# Minibinder design against a Citrobacter portucalensis gp53-like domain

Target, from a gp53-like domain-containing protein: GSQLGQLPGMDLFSSTIAGTGEKAIPDFNTGTGIFILKWGVIAAAPTGGGDVTTRFQTPFPNKCLRVFAIADYEPGTGNVMYIAVNNSTLQLDKFISRYAGTANYTSGVYFALGY

Starting minibinder, 87 residues: QDDDDWEAALLAENLTEEELEELHKKVFKKALASLFEVLPERGAPSQVQKILNLMRKVLSSFKDNGPSKKFLKDFLDEFEKELKKSQ

The site is a largely hydrophobic strand surface, including target Phe35, Leu37, Trp39, Phe68, Ile70, Phe111 and Leu113, bordered by loops. The binder initially covers it mainly with helices 2 and 3. Every structure and binding effect described here is a computational prediction, not a measurement.

Each candidate adds mutations to the running best, and they are carried forward only if predicted binding improves.

## Candidate 1

Judged against the running best, the p.Leu20Phe and p.Leu35Lys variant has a looser predicted hold on the target. In helix 2, binder Leu20 normally touches target Val80, and binder Leu35 lies against target Arg66 and Leu113. The variant cannot be placed reliably. Lysine beside an arginine may be unfavorable, though the larger phenylalanine could also contribute.

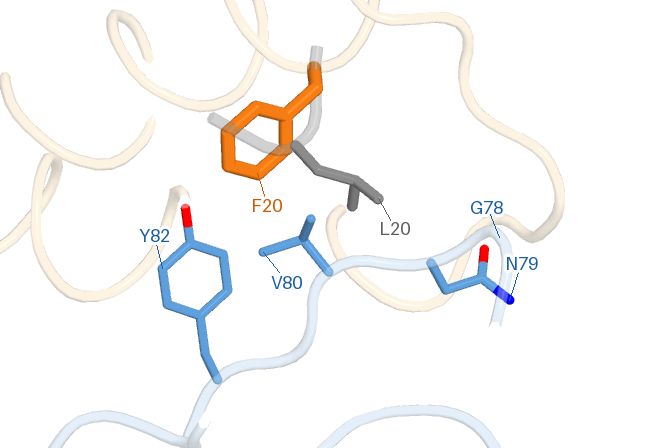
p.Leu20Phe near target Val80 and Tyr82, with the old side chain gray, the new one orange and target residues blue. The close-ups each come from a single predicted structure, whose polar contacts are dashed; a bond that most other predictions lack is treated as absent in the text.

## Candidate 2

Set against the running best, the p.Leu54Met and p.Ser68Phe variant shows inferior modelled binding. Binder Leu54, in helix 3, rests on target Lys23, Ile25 and Leu37, while binder loop residue Ser68 grazes target Ile70 and Ala71. The new arrangement is uncertain. Methionine may fit less snugly, or the ring may crowd the loop.

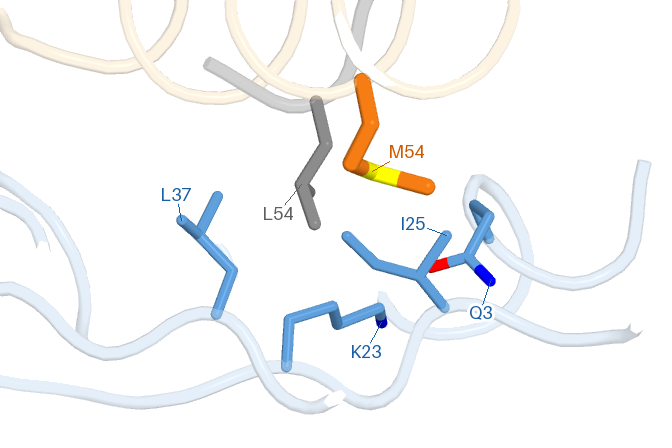
p.Leu54Met beside target Lys23, Ile25 and Leu37.

## Candidate 3

As a result of p.Arg42His and p.Asn65Met, predicted affinity is gained, making this the running best. At the end of helix 2, binder Arg42 hydrogen-bonds to target Tyr115. Histidine instead nestles against target Thr30, Phe35 and Leu65, and forms a backbone-to-backbone hydrogen bond with target Asn29. Binder position 65 makes no lasting contact either way. The compact ring plausibly suits this edge, although its effect is not isolated.

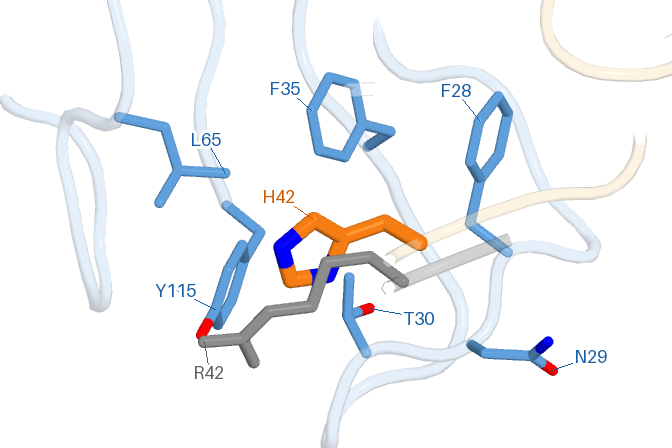
p.Arg42His among target Asn29, Thr30, Phe35, Leu65 and Tyr115.

## Candidate 4

Modelling p.Gln47Asn with p.Pro67Met suggests much poorer binding. Binder Gln47, in helix 3, hydrogen-bonds to the backbone of target Pro26 and Asp27, and binder loop residue Pro67 leans on target Tyr73. No dependable complex emerges. Asparagine may be too short for those bonds, and losing proline may slacken the loop.

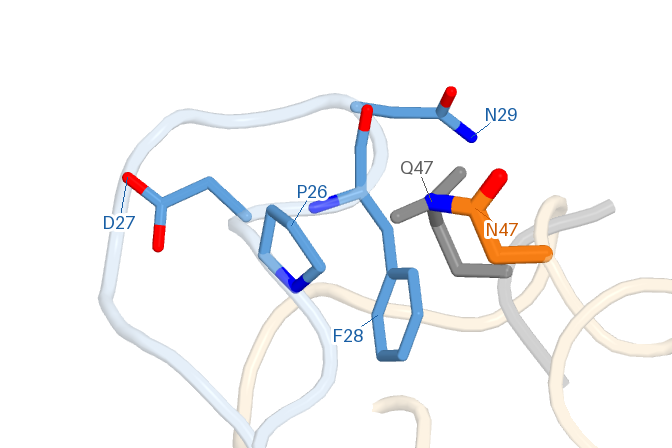
p.Gln47Asn beside target Pro26, Asp27 and Phe28.

## Candidate 5

With p.Leu35Val and p.Val58Glu, the predicted hold is far looser than the running best's. Binder Leu35 meets target Leu113, and binder Val58, in helix 3, sits against target Trp39 and Phe111. The variant's placement is unresolved. Burying a carboxylate against aromatic rings is probably costly, and valine shortens the reach at position 35.

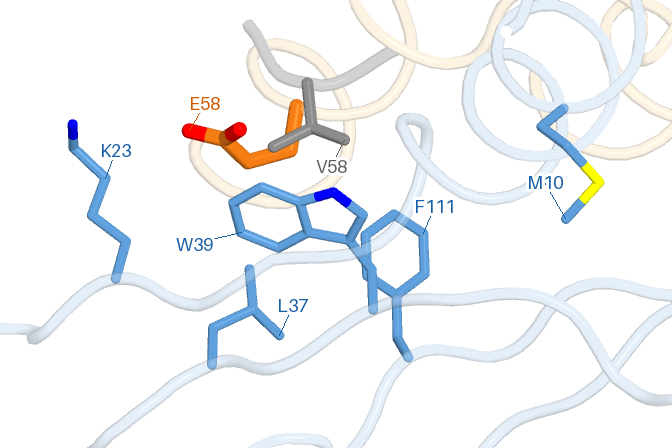
p.Val58Glu near target Trp39 and Phe111.

## Candidate 6

The p.Leu39Trp and p.Val58Phe variant is compared with the running best, and its computed binding is greatly inferior. Binder Leu39, in helix 2, fits against target Phe35 and Leu113, while binder Val58 faces target Trp39 and Phe111. Both replacements are hydrophobic, yet no convincing binding mode appears, perhaps because one or both are too bulky.

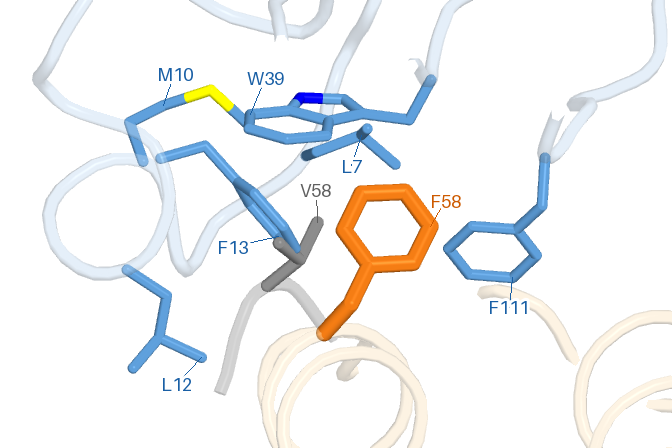
p.Val58Phe near target Trp39 and Phe111.

## Candidate 7

Following p.Leu10Tyr and p.Leu20Ile, predicted affinity is essentially neither gained nor lost, so the running best stays. In helix 1, binder position 10 gives up its contacts with target Tyr82 and Ala100. At binder position 20, isoleucine keeps target Val80 but loses Tyr82 and Thr102. Binder Ala9 now touches target Tyr82, which may compensate.

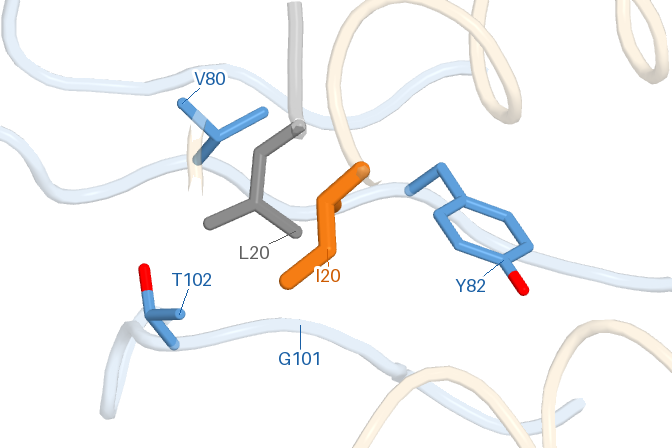
p.Leu20Ile beside target Val80, Tyr82 and Thr102.

## Candidate 8

Modelling p.Gln47Lys with p.Lys63Phe points to poorer binding. Binder Lys47 retains the hydrogen bond to the target's Asp27 backbone but not the one to Pro26, and binder His42 loses its bond to target Asn29. Binder loop residue Phe63 reaches target Val109 and Phe111, where lysine had no stable partner. That new packing apparently cannot offset the losses.

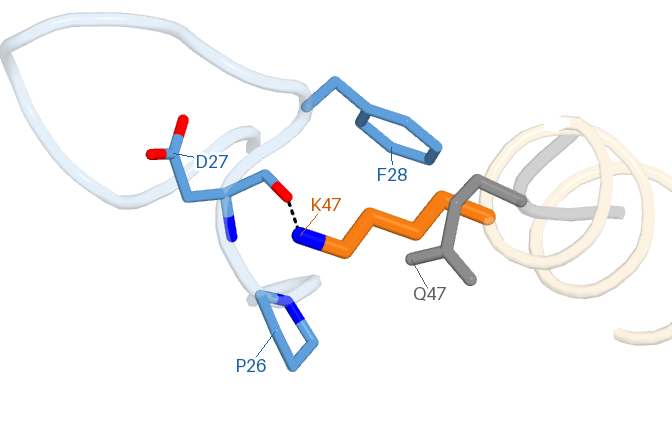
p.Gln47Lys beside target Pro26, Asp27 and Phe28.

## Candidate 9

The p.Phe28Val and p.Gly43Asn variant has a firmer predicted hold and becomes the running best. In helix 2, binder Phe28 covers target Phe68 and Ile70, whereas valine touches only Ile70. Binder loop residue Asn43 meets target Phe35, where glycine only brushed target Phe28.

The binder also shifts. Its Trp6, Leu10 and Leu20 gain target Tyr82, Val80 and Gly78, respectively, while its His24, Leu35 and His42 lose target Tyr82, Leu113 and the Asn29 bond. Removing the large ring may permit this reseating, but the two mutations cannot be separated.

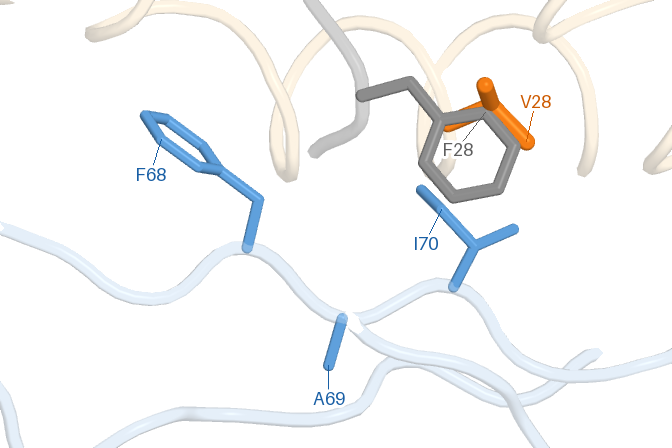
p.Phe28Val over target Phe68, Ala69 and Ile70.

## Candidate 10

Set against the running best, the p.Leu35Ile and p.Asp64Tyr variant has inferior predicted binding. Binder Ile35 adds target Arg66 and Leu113 to leucine's contact with Phe68, but binder Leu32 leaves target Ile70. Binder loop position 64 only skims target Asp72, before and after. The contacts do not clearly explain the decline.

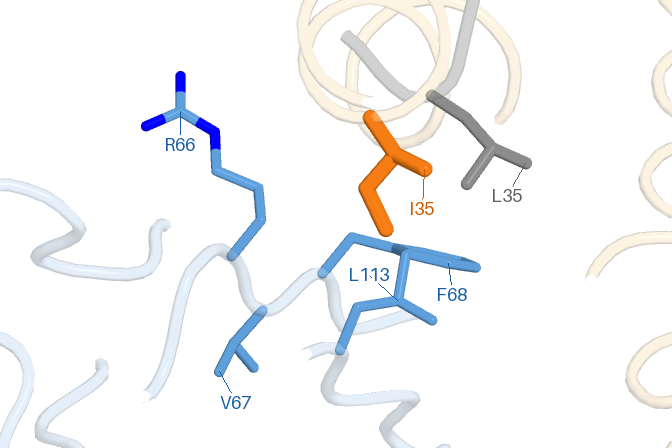
p.Leu35Ile among target Arg66, Phe68 and Leu113.

## Candidate 11

With p.Leu23Phe and p.Leu39Trp, much predicted affinity is lost. In helix 2, binder Leu23 touches target Val80, and binder Leu39 touches target Phe35 and Leu113. The variant finds no reliable position. This second setback involving tryptophan at binder position 39 suggests limited room there.

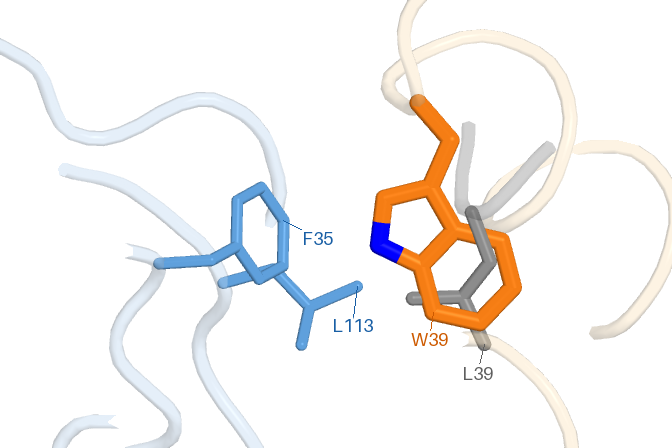
p.Leu39Trp near target Phe35 and Leu113, with the variant laid onto the earlier design's pose.

## Candidate 12

Modelling p.Asp64Glu with p.Ser68Ile suggests far poorer binding. Binder Asp64 lies at the fringe of target Asp72, and binder Ser68 now hydrogen-bonds to the backbone of target Ala71. The variant's contacts are uncertain, but isoleucine has no hydroxyl for that bond, and glutamate might bring like charges closer.

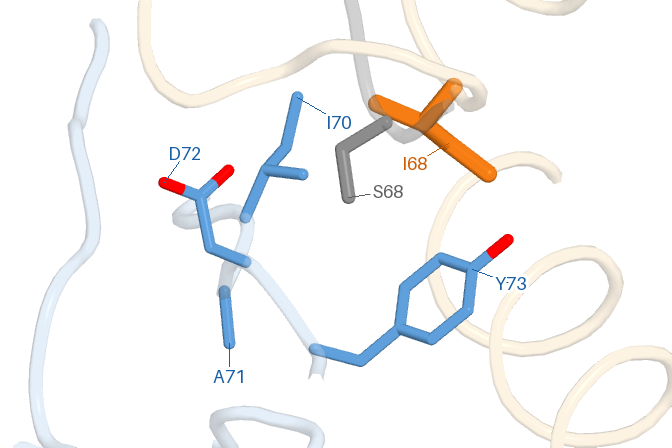
p.Ser68Ile beside target Ile70, Ala71, Asp72 and Tyr73.

## Candidate 13

Judged against the running best, the p.Ala31Gly and p.Lys57Asn variant's predicted hold is looser. Binder Ala31, in helix 2, lightly touches target Phe68, Ala69, Ile70 and Tyr82; glycine grazes only Phe68. Binder position 57, in helix 3, has no persistent contact either way. The pose shifts, and binder Trp6, Leu23 and Leu32 lose contacts while others form. Both replacements favor helices less, which may matter.

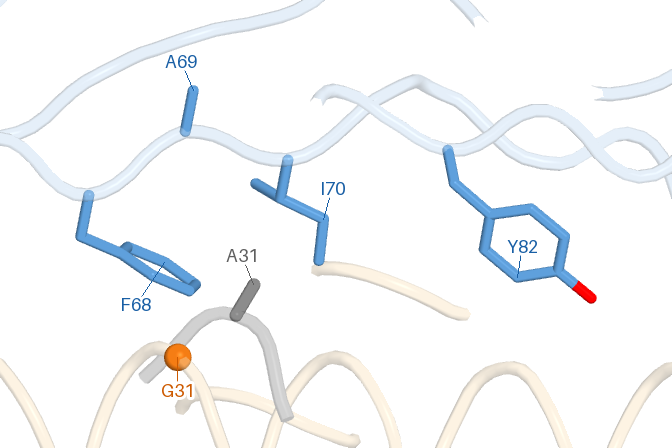
p.Ala31Gly near target Phe68, Ile70 and Tyr82.

## Candidate 14

The p.Ser34Glu and p.Pro67Met variant's computed binding is far inferior to the running best's. Binder Ser34, in helix 2, hydrogen-bonds to target Arg66, and binder Pro67 rests on target Tyr73 and Pro75. No trustworthy pose results. Either contact could be disrupted, and the outcome echoes the earlier loss of this proline.

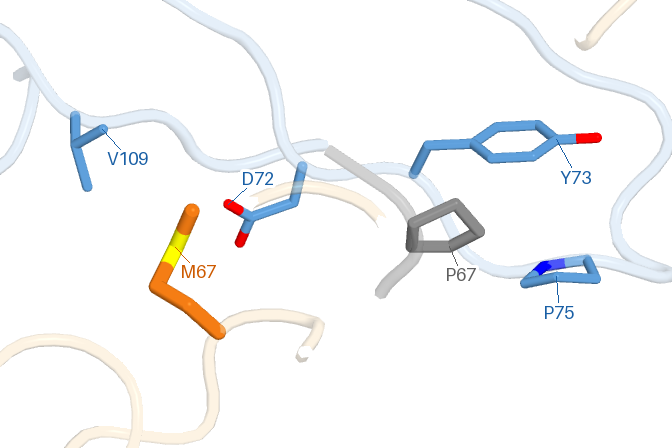
p.Pro67Met near target Tyr73 and Pro75, with the variant laid onto the earlier design's pose.

## Candidate 15

As a result of p.Leu20Ala and p.Val58Arg, predicted affinity drops sharply. Binder Ala20 keeps target Gly78 but trades Val80 for Tyr73. Binder Arg58 still meets target Trp39 and Phe111 but loses Ile17. Although arginine can stack on aromatic rings, burying its charge here is probably expensive, and alanine supplies less hydrophobic surface than leucine.

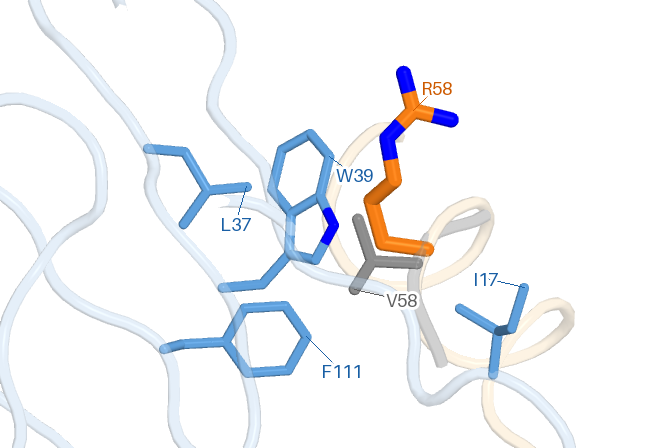
p.Val58Arg among target Ile17, Trp39 and Phe111.

## Candidate 16

Modelling p.Val28Met with p.Phe62Met indicates much poorer binding. Binder Val28 sits on target Ile70, and binder loop residue Phe62 covers target Trp39, Val109 and Phe111. The variant has no well-defined placement. A longer side chain at position 28 may undo the earlier reseating, though the contribution of position 62 is unknown.

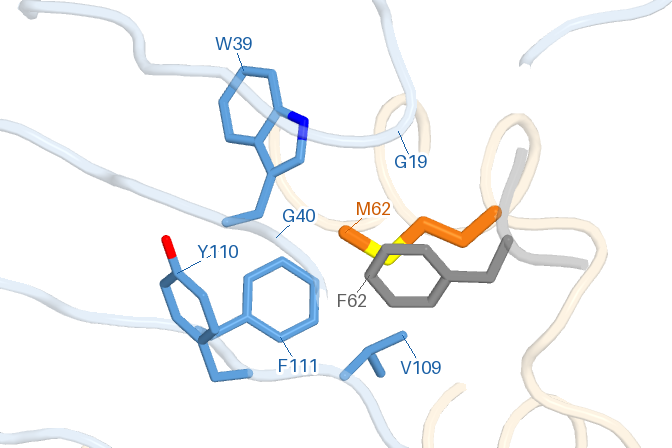
p.Phe62Met near target Trp39, Val109 and Phe111.

## Candidate 17

Next to the running best, the p.Ser34Glu and p.Asn43Leu variant has a far looser predicted hold. Despite its complementary charge, binder Glu34 only skims target Arg66, losing serine's hydrogen bond. Binder Leu43 keeps asparagine's contact with target Phe35. Elsewhere, contacts with target Val80 and Ile70 are lost as others appear. Glutamate may be too long to pair with the arginine.

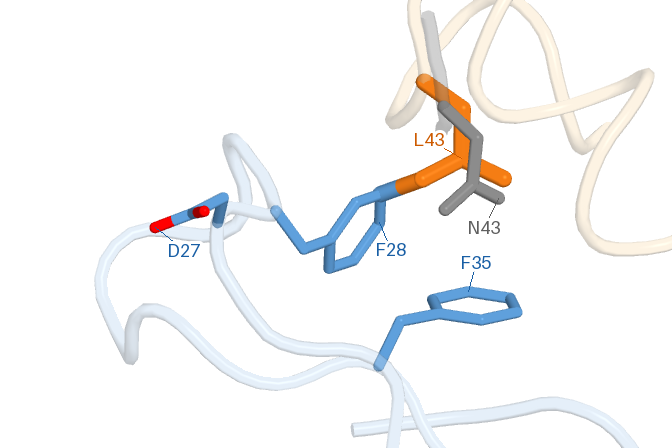
p.Asn43Leu near target Asp27, Phe28 and Phe35.

## Candidate 18

The p.Phe62Lys and p.Asp64Ser variant shows superior predicted binding and replaces the running best. Binder Lys62 abandons phenylalanine's contacts with target Trp39, Val109 and Phe111, while binder Ser64 meets target Gly19 rather than skimming Asp72. Binder Met65 now lies against target Val109, Tyr110 and Phe111, and binder Glu21 gains a backbone hydrogen bond with target Tyr73. The loop may rearrange so that methionine takes over the hydrophobic patch, but neither mutation can be credited alone.

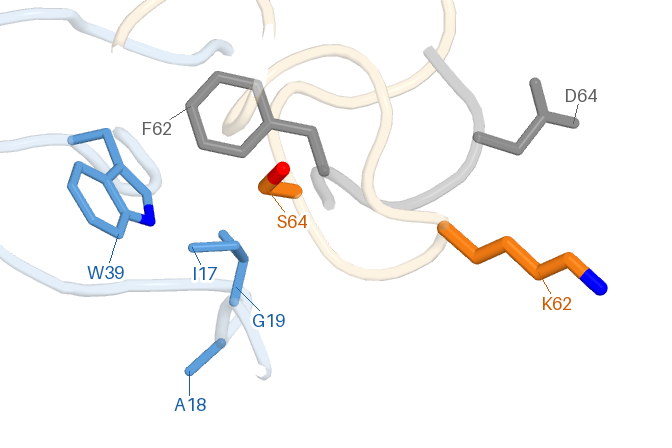
p.Phe62Lys and p.Asp64Ser near target Ile17, Gly19 and Trp39, with the old binder laid onto the new pose.

## The overall best design

Candidate 18 carries p.Phe28Val, p.Arg42His, p.Gly43Asn, p.Phe62Lys, p.Asp64Ser and p.Asn65Met. Its interface is modelled with confidence, and its predicted binding is far better than the starting design's.

Final sequence: QDDDDWEAALLAENLTEEELEELHKKVVKKALASLFEVLPEHNAPSQVQKILNLMRKVLSSKKSMGPSKKFLKDFLDEFEKELKKSQ

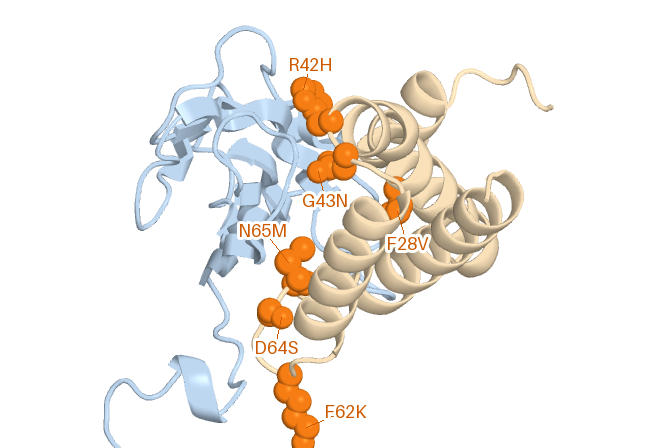
The final complex, with the target pale blue, the binder pale orange and side chains that differ from the start as orange spheres.

## What this target wants

Because mutations come in pairs, individual preferences remain inferences. The predictions favor moderately sized hydrophobic side chains across the target's strands: binder Val28 on target Ile70, binder Leu32 and Leu35 on target Phe68, and binder Leu39 on target Phe35 and Leu113. Binder Leu54, Met55 and Val58 together cover target Leu37, Trp39 and Phe111, with binder Met65 extending that patch.

At the margins, they favor aliphatic residues at binder positions 20 and 23 against target Val80, His42 beside target Leu65, Gln47 at the target's Asp27 loop, and Pro67 against target Tyr73. Short hydroxyl side chains suit binder positions 34 and 68, bonding to target Arg66 and the target's Ala71 backbone, respectively.

The predictions argue against charge or bulk at binder position 58, tryptophan at 39, glutamate at 34, large hydrophobic residues at 68 and methionine at 67. Fit across the whole surface appears to matter more than extra contacts at any one position.